Scientist: How does a binder grip a site made largely of loops, where exposed backbone and charged side chains sit among small hydrophobic patches? The target is a Nannocystis protein containing a tyrosine-specific protein phosphatase domain.

Its sequence is: MGSYRLTWRALAGGHLAIGHKPGRDLRAALAESGCTHVLSLLAEHEGASAAIGTPLRLPLATAEPPPAGRSPEIRALFAELQALLAGGARIYIHCSAGLHRTGLITRALLRFLGPSRPGALARLAELREATAEAATEPRLQWGEQFAGPDAPTGG

The starting 94-residue minibinder is: DEELEAIFAAIEAASDAVLAIGDPDAREAYYSALAENLANHPDGEIREELVLRFLSHISRRVSPIQFEVYSALLFDDLDEKSAEKVRRRWEEQQ

Folding the sequences together gives this model.
């Protein structure tokens, strides 16, 4: 029967973890492990995430690929996350169960940070196997737009 | 008893409607919200029964990996005493 195990993976100079919306025990684990930032993907009507570290938000109503008009916003967020990771940040990303919306965004972020298409999916599985197993081809394909050429060059 | 059966009949009907749509995002939202609400039910004996029924319900409807995910979310909020009783009773029924 289930228990969530918070697992930090080294990435881009910092650490990343993914999972479900933090409840009592996970909030304590995040604080004890030095989480610096929480990125909530919860829609506005789903309420606020727990106050752990510095809050970040990218509200998503579904895990369907977002409209193209949102890509600049997401790209800017990815650049911010990259800078935070380079500074040693420990970032936790979640939606409700940490499966579909979390998988969509985290896999796209991994492509942005450098890993190849198959490498990003493998890295997602290392973060959370259940999240990688929930991935679908249209969502993986959507994330390809963020690969390499759009990575921040400094500044 | 009658309160528990009425609560769970409503839960099952809503679950079946969500499953019939075939939308994984709707299922995730429903089961996540339900798990949180049941873990925080104010009456400890009702909470334990509802949680056990929820676990039985999803064990027959979601993959083993998804069962681990939703049960982990449930136990994240469930008080330690209730969690111990639920785990013991679940193991006895398996």
């Amino acid at each position: 029967m289930g228990s969530y195990r918070l697992t930090w993976r080294a990435l881009a100079g910092g650490h990343l973890a993914i999972g479900h919306k933090p409840g009592r025990d996970l909030r304590a684990a995040l604080a004890e492990s030095g989480c610096t930032h929480v990125l909530s993907l919860l829609a506005e009507h789903e309420g606020a995430s727990a106050a752990i570290g510095t809050p970040l938000r990218l509200p998503l109503a579904t895990a369907e690929p977002p409209p193209a008009g949102r890509s600049p916003e997401i790209r800017a967020l990815f650049a911010e996350l990259q800078a935070l990771l380079a500074g040693g940040a420990r970032i936790y990303i979640h939606c409700s169960a940490g499966l579909h919306r979390t998988g969509l965004i985290t896999r796209a972020l991994l492509r942005f940070l450098g890993p190849s298409r198959p490498g990003a999916l493998a890295r997602l599985a290392e973060l959370r196997e259940a999240t990688a197993e929930a991935a679908t081809e249209p969502r993986l394909q959507w994330g390809e737009q963020f690969a390499g050429p759009d990575a921040p060059t400094g500044g | 008893d009658e309160e528990l059966e009425a609560i769970f009949a409503a839960i099952e009907a809503a679950s079946d409607a969500v499953l019939a749509i075939g939308d994984p995002d709707a299922r995730e939202a429903y089961y996540s919200a339900l798990a949180e609400n049941l873990a925080n039910h104010p009456d400890g004996e009702i909470r334990e029964e509802l949680v056990l029924r929820f676990l039985s319900h999803i064990s027959r409807r979601v993959s083993p990996i998804q069962f681990e995910v939703y049960s982990a979310l449930l136990f994240d909020d469930l008080d330690e005493k209730s969690a111990e009783k639920v785990r013991r009773r679940w193991e006895e029924q398996q």

Colleague: Mainly through the binder's second and fourth helices. All structures and binding outcomes here are computed, not measured.

Scientist: The binder's Ala72, in helix 4, rests against target Ser3 and Tyr4. Would Ala72Ile improve the design?

Colleague: No, a predicted setback. Isoleucine also reaches target Gly2 and His20, but branching so near the backbone may fit poorly here.

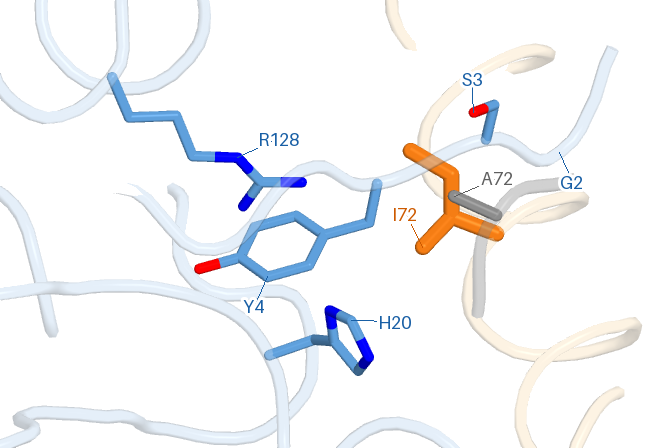
Ala72Ile, with the old side chain gray, the new one orange, and target Gly2, Ser3, Tyr4 and His20 blue. Only one of the repeated predictions is pictured each time, with dashes for its possible hydrogen bonds; the text follows the consensus of the predictions, so the two can differ.

Scientist: Ser32, in helix 2, grazes target Ser96 and Ala97. Which way does binding move with Ser32Asn?

Colleague: Downward, in the prediction. Asparagine contacts both and hydrogen-bonds to Ser96, yet its extra bulk may crowd that loop.

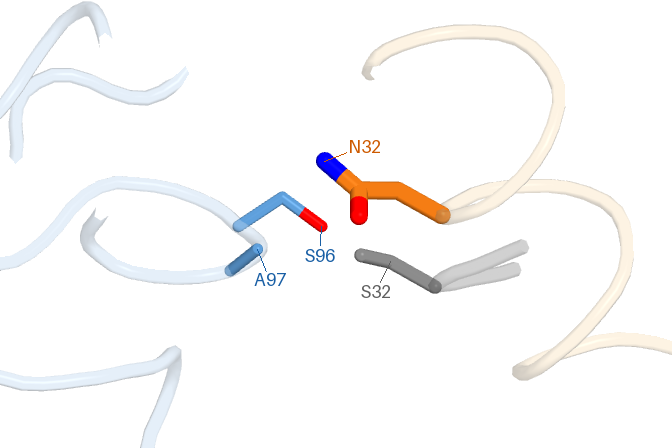
Ser32Asn beside target Ser96 and Ala97.

Scientist: Take that serine again, with binder Val69, which lies against target Leu99 and Arg128. Is binding better or worse after Ser32Trp+Val69Met?

Colleague: Predicted to be far worse. No reliable bound arrangement emerges. Both side chains grow, suggesting crowding, but neither can be blamed alone.

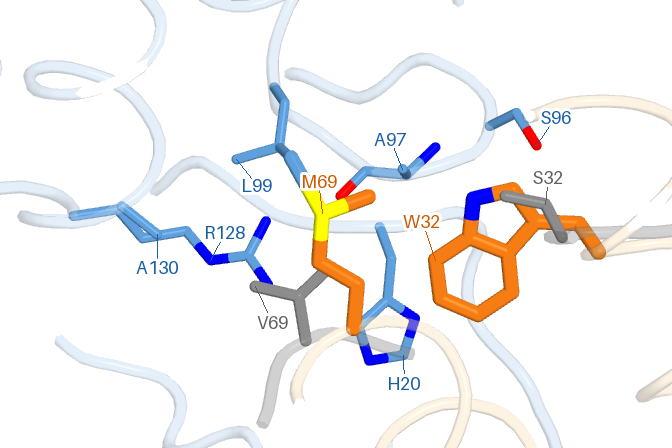
Ser32Trp+Val69Met with target Ser96, Ala97, Leu99 and Arg128.

Scientist: The binder's Tyr70 brushes target Ala97, and its loop residue Leu78 hydrogen-bonds through the backbone to target Arg24. Is binding lower or higher after Tyr70Glu+Leu78Ile?

Colleague: Lower, as modelled. Both contacts persist, so they don't explain the decline.

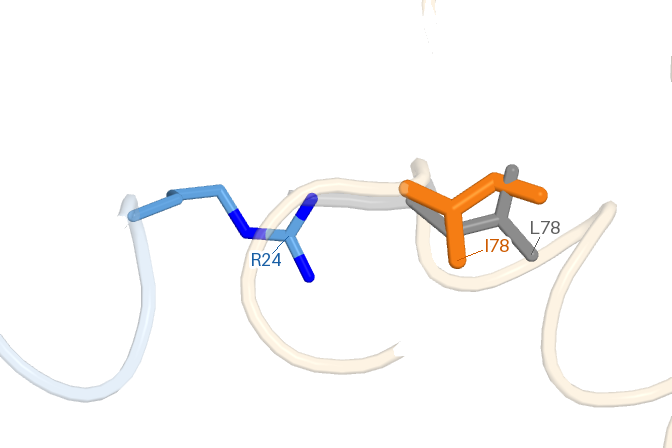
Leu78Ile beside target Arg24.

Scientist: Binder Ser71 hydrogen-bonds to target Gly2's backbone, while binder Asp79 scarcely reaches target Arg24. Gain, loss or no change from Ser71Met+Asp79Trp?

Colleague: A predicted loss. Tryptophan stays peripheral. Methionine trades the hydrogen bond for packing against target Met1 and Gly2, while binder Leu55, Phe67 and Phe75 lose Met1. Disturbing that hydrophobic cluster may be costly, though either mutation could contribute.

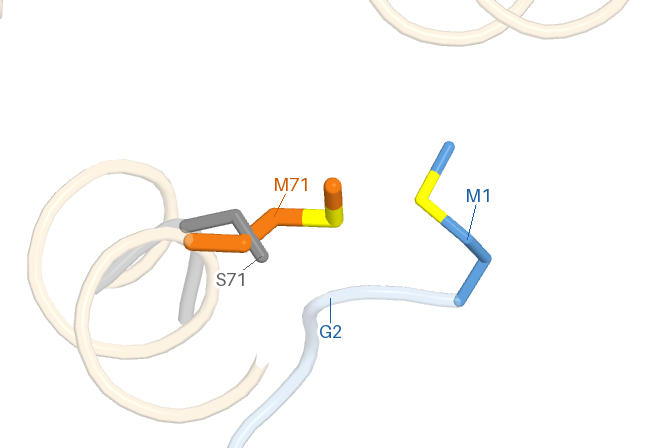
Ser71Met beside target Met1 and Gly2.

Scientist: Asp77, ending helix 4, makes hydrogen bonds with target Arg24. Does Asp77Lys weaken or strengthen binding?

Colleague: It weakens predicted binding. Those bonds disappear, and lysine only skims target Lys21, Pro22 and Gly23. It offers little packing in return, and its charge may be unwelcome near Lys21 and Arg24.

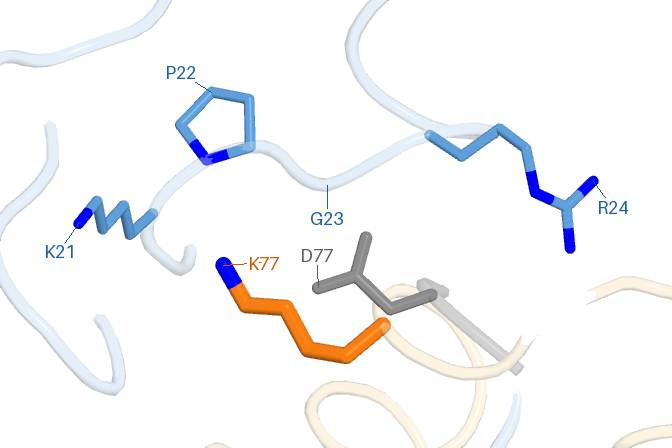
Asp77Lys with target Lys21 through Arg24.

Scientist: Leu73, in helix 4, leans on target His20. Would switching to Leu73Val improve things?

Colleague: Yes, a predicted improvement, and this mutant becomes the working design. Valine keeps that contact. Binder Glu28 gains a hydrogen bond to target Leu99's backbone, and binder Glu36 a salt bridge with target Lys21, although some contacts with the target's N-terminus go. The shorter side chain may let the helices settle closer.

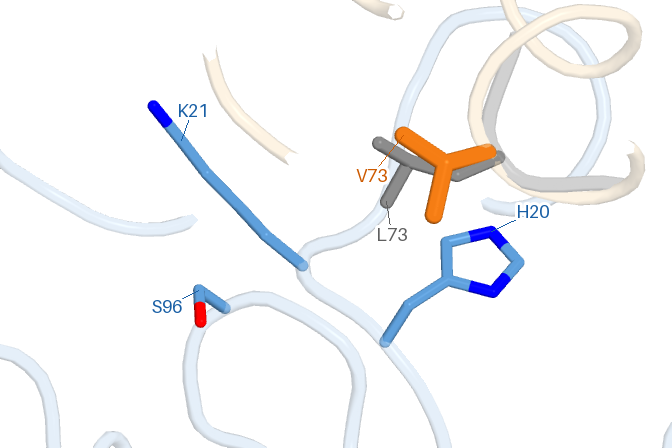
Leu73Val with target His20, Lys21 and Ser96.

Scientist: Return to binder Asp77 and its bonds to target Arg24. Where does binding go with Asp77Phe?

Colleague: Upward, by the prediction, so Phe77 joins Val73 in the working design. The ring gives up those bonds and lies against target Gly23. Glycine leaves its backbone accessible, which probably suits a flat aromatic face.

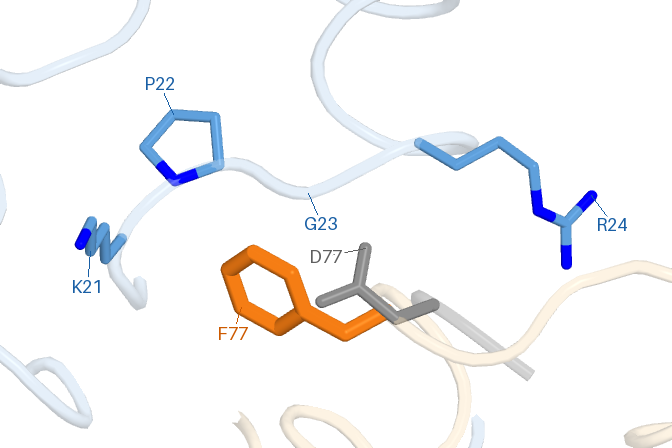
Asp77Phe with target Lys21 through Arg24.

Scientist: Binder Glu68 touches target Met1 and hydrogen-bonds to Gly2's backbone. Binder Asp76 bonds to target His20 and the backbone of Gly23, Asp25 and Leu26. Better or worse after Glu68Arg+Asp76Glu?

Colleague: Much worse, as computed, with no dependable placement of the binder. Lengthening the aspartate could disrupt its closely spaced bonds, but the charge reversal at 68 might matter too.

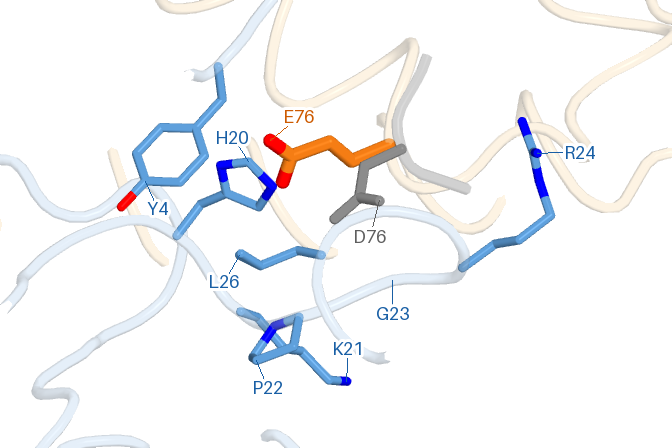
Asp76Glu laid onto the earlier design's pose, with target His20, Gly23, Arg24 and Leu26.

Scientist: Phe75, in helix 4, sits against target Met1 and Gly2. Is affinity lower or higher after Phe75Leu?

Colleague: Predicted affinity is far lower. Leucine keeps Met1 but loses Gly2, while binder Val69 and Val73 lose target Arg128 and Ala97, respectively. The ring may help seat the whole helix.

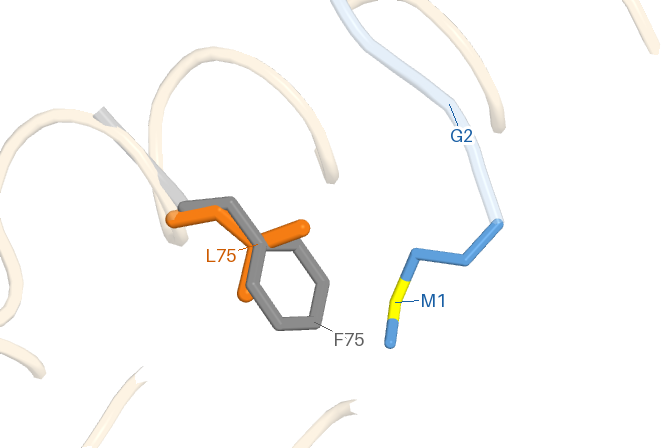
Phe75Leu beside target Met1 and Gly2.

Scientist: The binder's loop residue Asp79 hardly touches target Arg24. Is Asp79Ser a gain, a loss or neither?

Colleague: A computed loss. Serine is just as peripheral, and binder Ser71 loses contact with target Met1. The contacts offer no clear cause, though aspartate may attract the arginine from a distance.

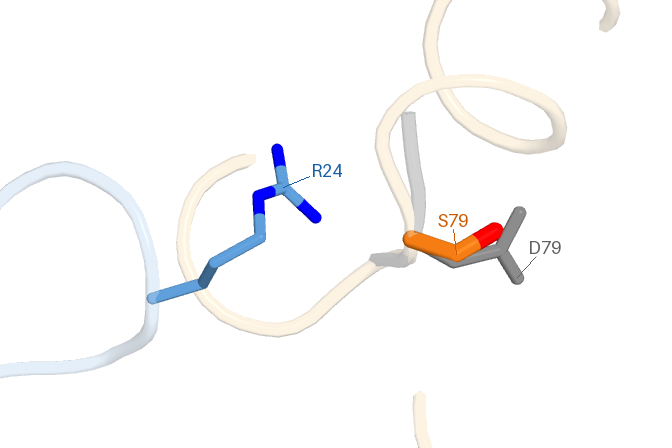
Asp79Ser beside target Arg24.

Scientist: Binder Ala72 now touches target Gly2 and Tyr4. Does Ala72Glu weaken or strengthen binding?

Colleague: Neither; predicted binding is about steady, and alanine stays. Glutamate keeps both contacts and forms a salt bridge with target Arg128, but binder Ser71 loses its hydrogen bond to Gly2. These changes may cancel.

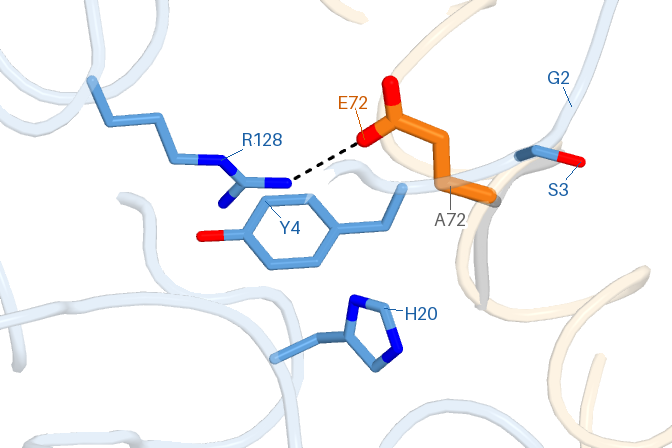
Ala72Glu with target Gly2, Tyr4 and Arg128.

Scientist: Binder Phe77 covers target Gly23, and binder Asp79 remains on the fringe of target Arg24. Would Phe77His+Asp79Glu improve on the working design?

Colleague: No, a large predicted setback. Histidine keeps Gly23 and hydrogen-bonds to target Lys21's backbone, while glutamate stays marginal. Farther off, binder Glu28 loses its bond to target Ser96. A more polar ring may suit this spot less, but the mutations' effects can't be separated.

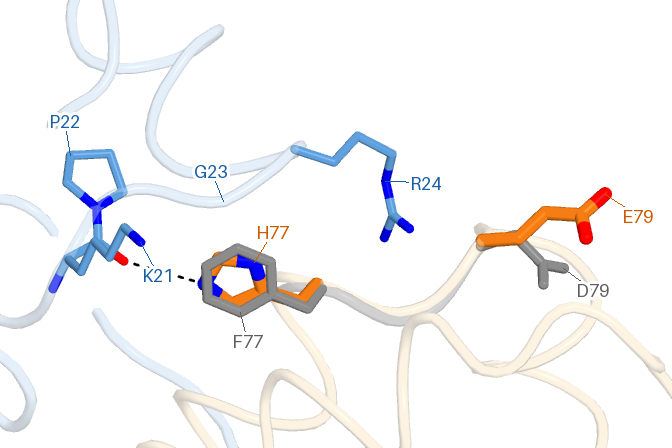
Phe77His+Asp79Glu with target Lys21 through Arg24.

Scientist: Ile65, early in helix 4, meets target Ala130. Which direction does Ile65Arg take binding?

Colleague: Downward, as modelled. Arginine keeps Ala130 and forms salt bridges with target Glu129 and Glu133, but binder Glu68 loses its bond to target Gly2, and binder Val69 loses target Arg128. Salt bridges compete with water and may not repay that disturbance.

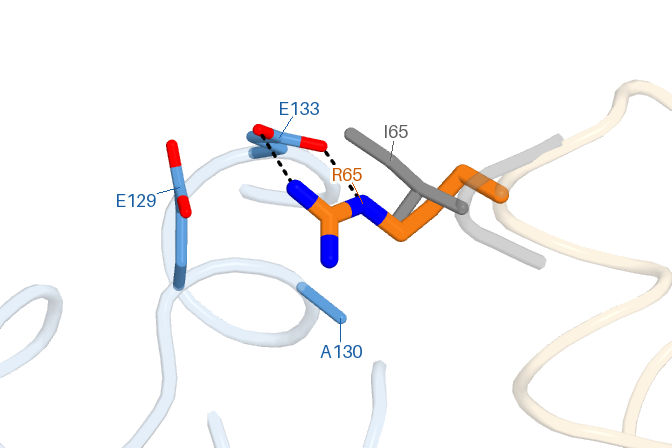
Ile65Arg with target Glu129, Ala130 and Glu133.

Scientist: Back to binder Phe75, against target Met1 and Gly2. Would the design bind better or worse after Phe75Trp?

Colleague: Far worse, the prediction says. Tryptophan touches only Gly2, and binder Glu68 loses its hold on both residues. Since leucine also fares badly, the position seems to need phenylalanine's particular size and shape.

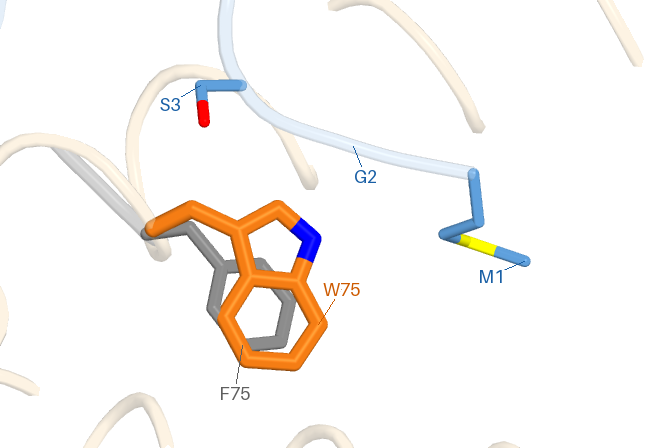
Phe75Trp with target Met1, Gly2 and Ser3.

Scientist: In helix 2, Ala29 just reaches target Ser96, and binder Ser32 now rests against it. Is binding lower or higher after Ala29Arg+Ser32Ala?

Colleague: Higher, as predicted, and both mutations are kept. Arginine lies against target Thr62 and Arg101, while alanine retains Ser96. Binder Asp25 gains contacts with target Thr62 and His100 but loses its salt bridge to Arg139. Longer reach at 29 and compactness at 32 may both help; neither is tested alone.

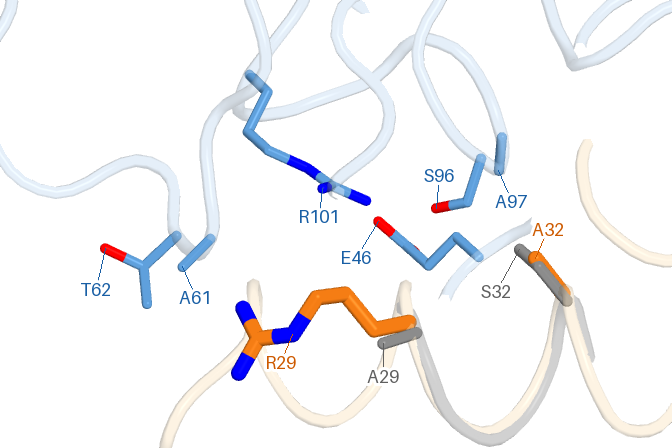
Ala29Arg+Ser32Ala with target Thr62, Ser96 and Arg101.

Scientist: Which design comes out best overall?

Colleague: Ala29Arg+Ser32Ala+Leu73Val+Asp77Phe, predicted to bind far better than the start, with a confidently modelled interface.

Its sequence is: DEELEAIFAAIEAASDAVLAIGDPDARERYYAALAENLANHPDGEIREELVLRFLSHISRRVSPIQFEVYSAVLFDFLDEKSAEKVRRRWEEQQ

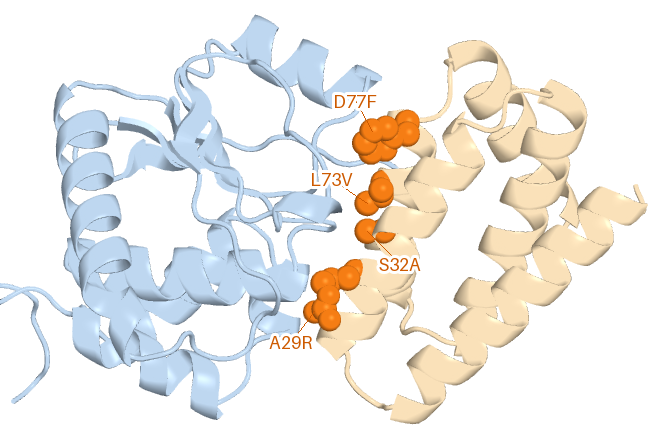
The final complex, with the target pale blue, the binder pale orange and side chains differing from the start as orange spheres.

Scientist: So what does this target want from a binder?

Colleague: The predictions favor acidic side chains that hydrogen-bond to its backbone: binder Glu28 at target Ala97 through His100, binder Asp76 around target Gly23, and binder Glu68 at target Gly2. That rests mainly on contacts, since none is mutated alone.

Around those anchors, they favor closely fitted hydrophobic residues on the binder: compact Val73, phenylalanine at 75 and 77, and the retained Ile65 and Val69. Helix 2 does well with long Arg29 paired with small Ala32, and the loop with Asp79 kept. Position 72 accepts alanine or glutamate.

They disfavor isoleucine at 72, bulk at 32, resizing Phe75, and positive charge at 65 or 77. An added hydrogen bond or salt bridge seems worth little here unless the surrounding fit survives.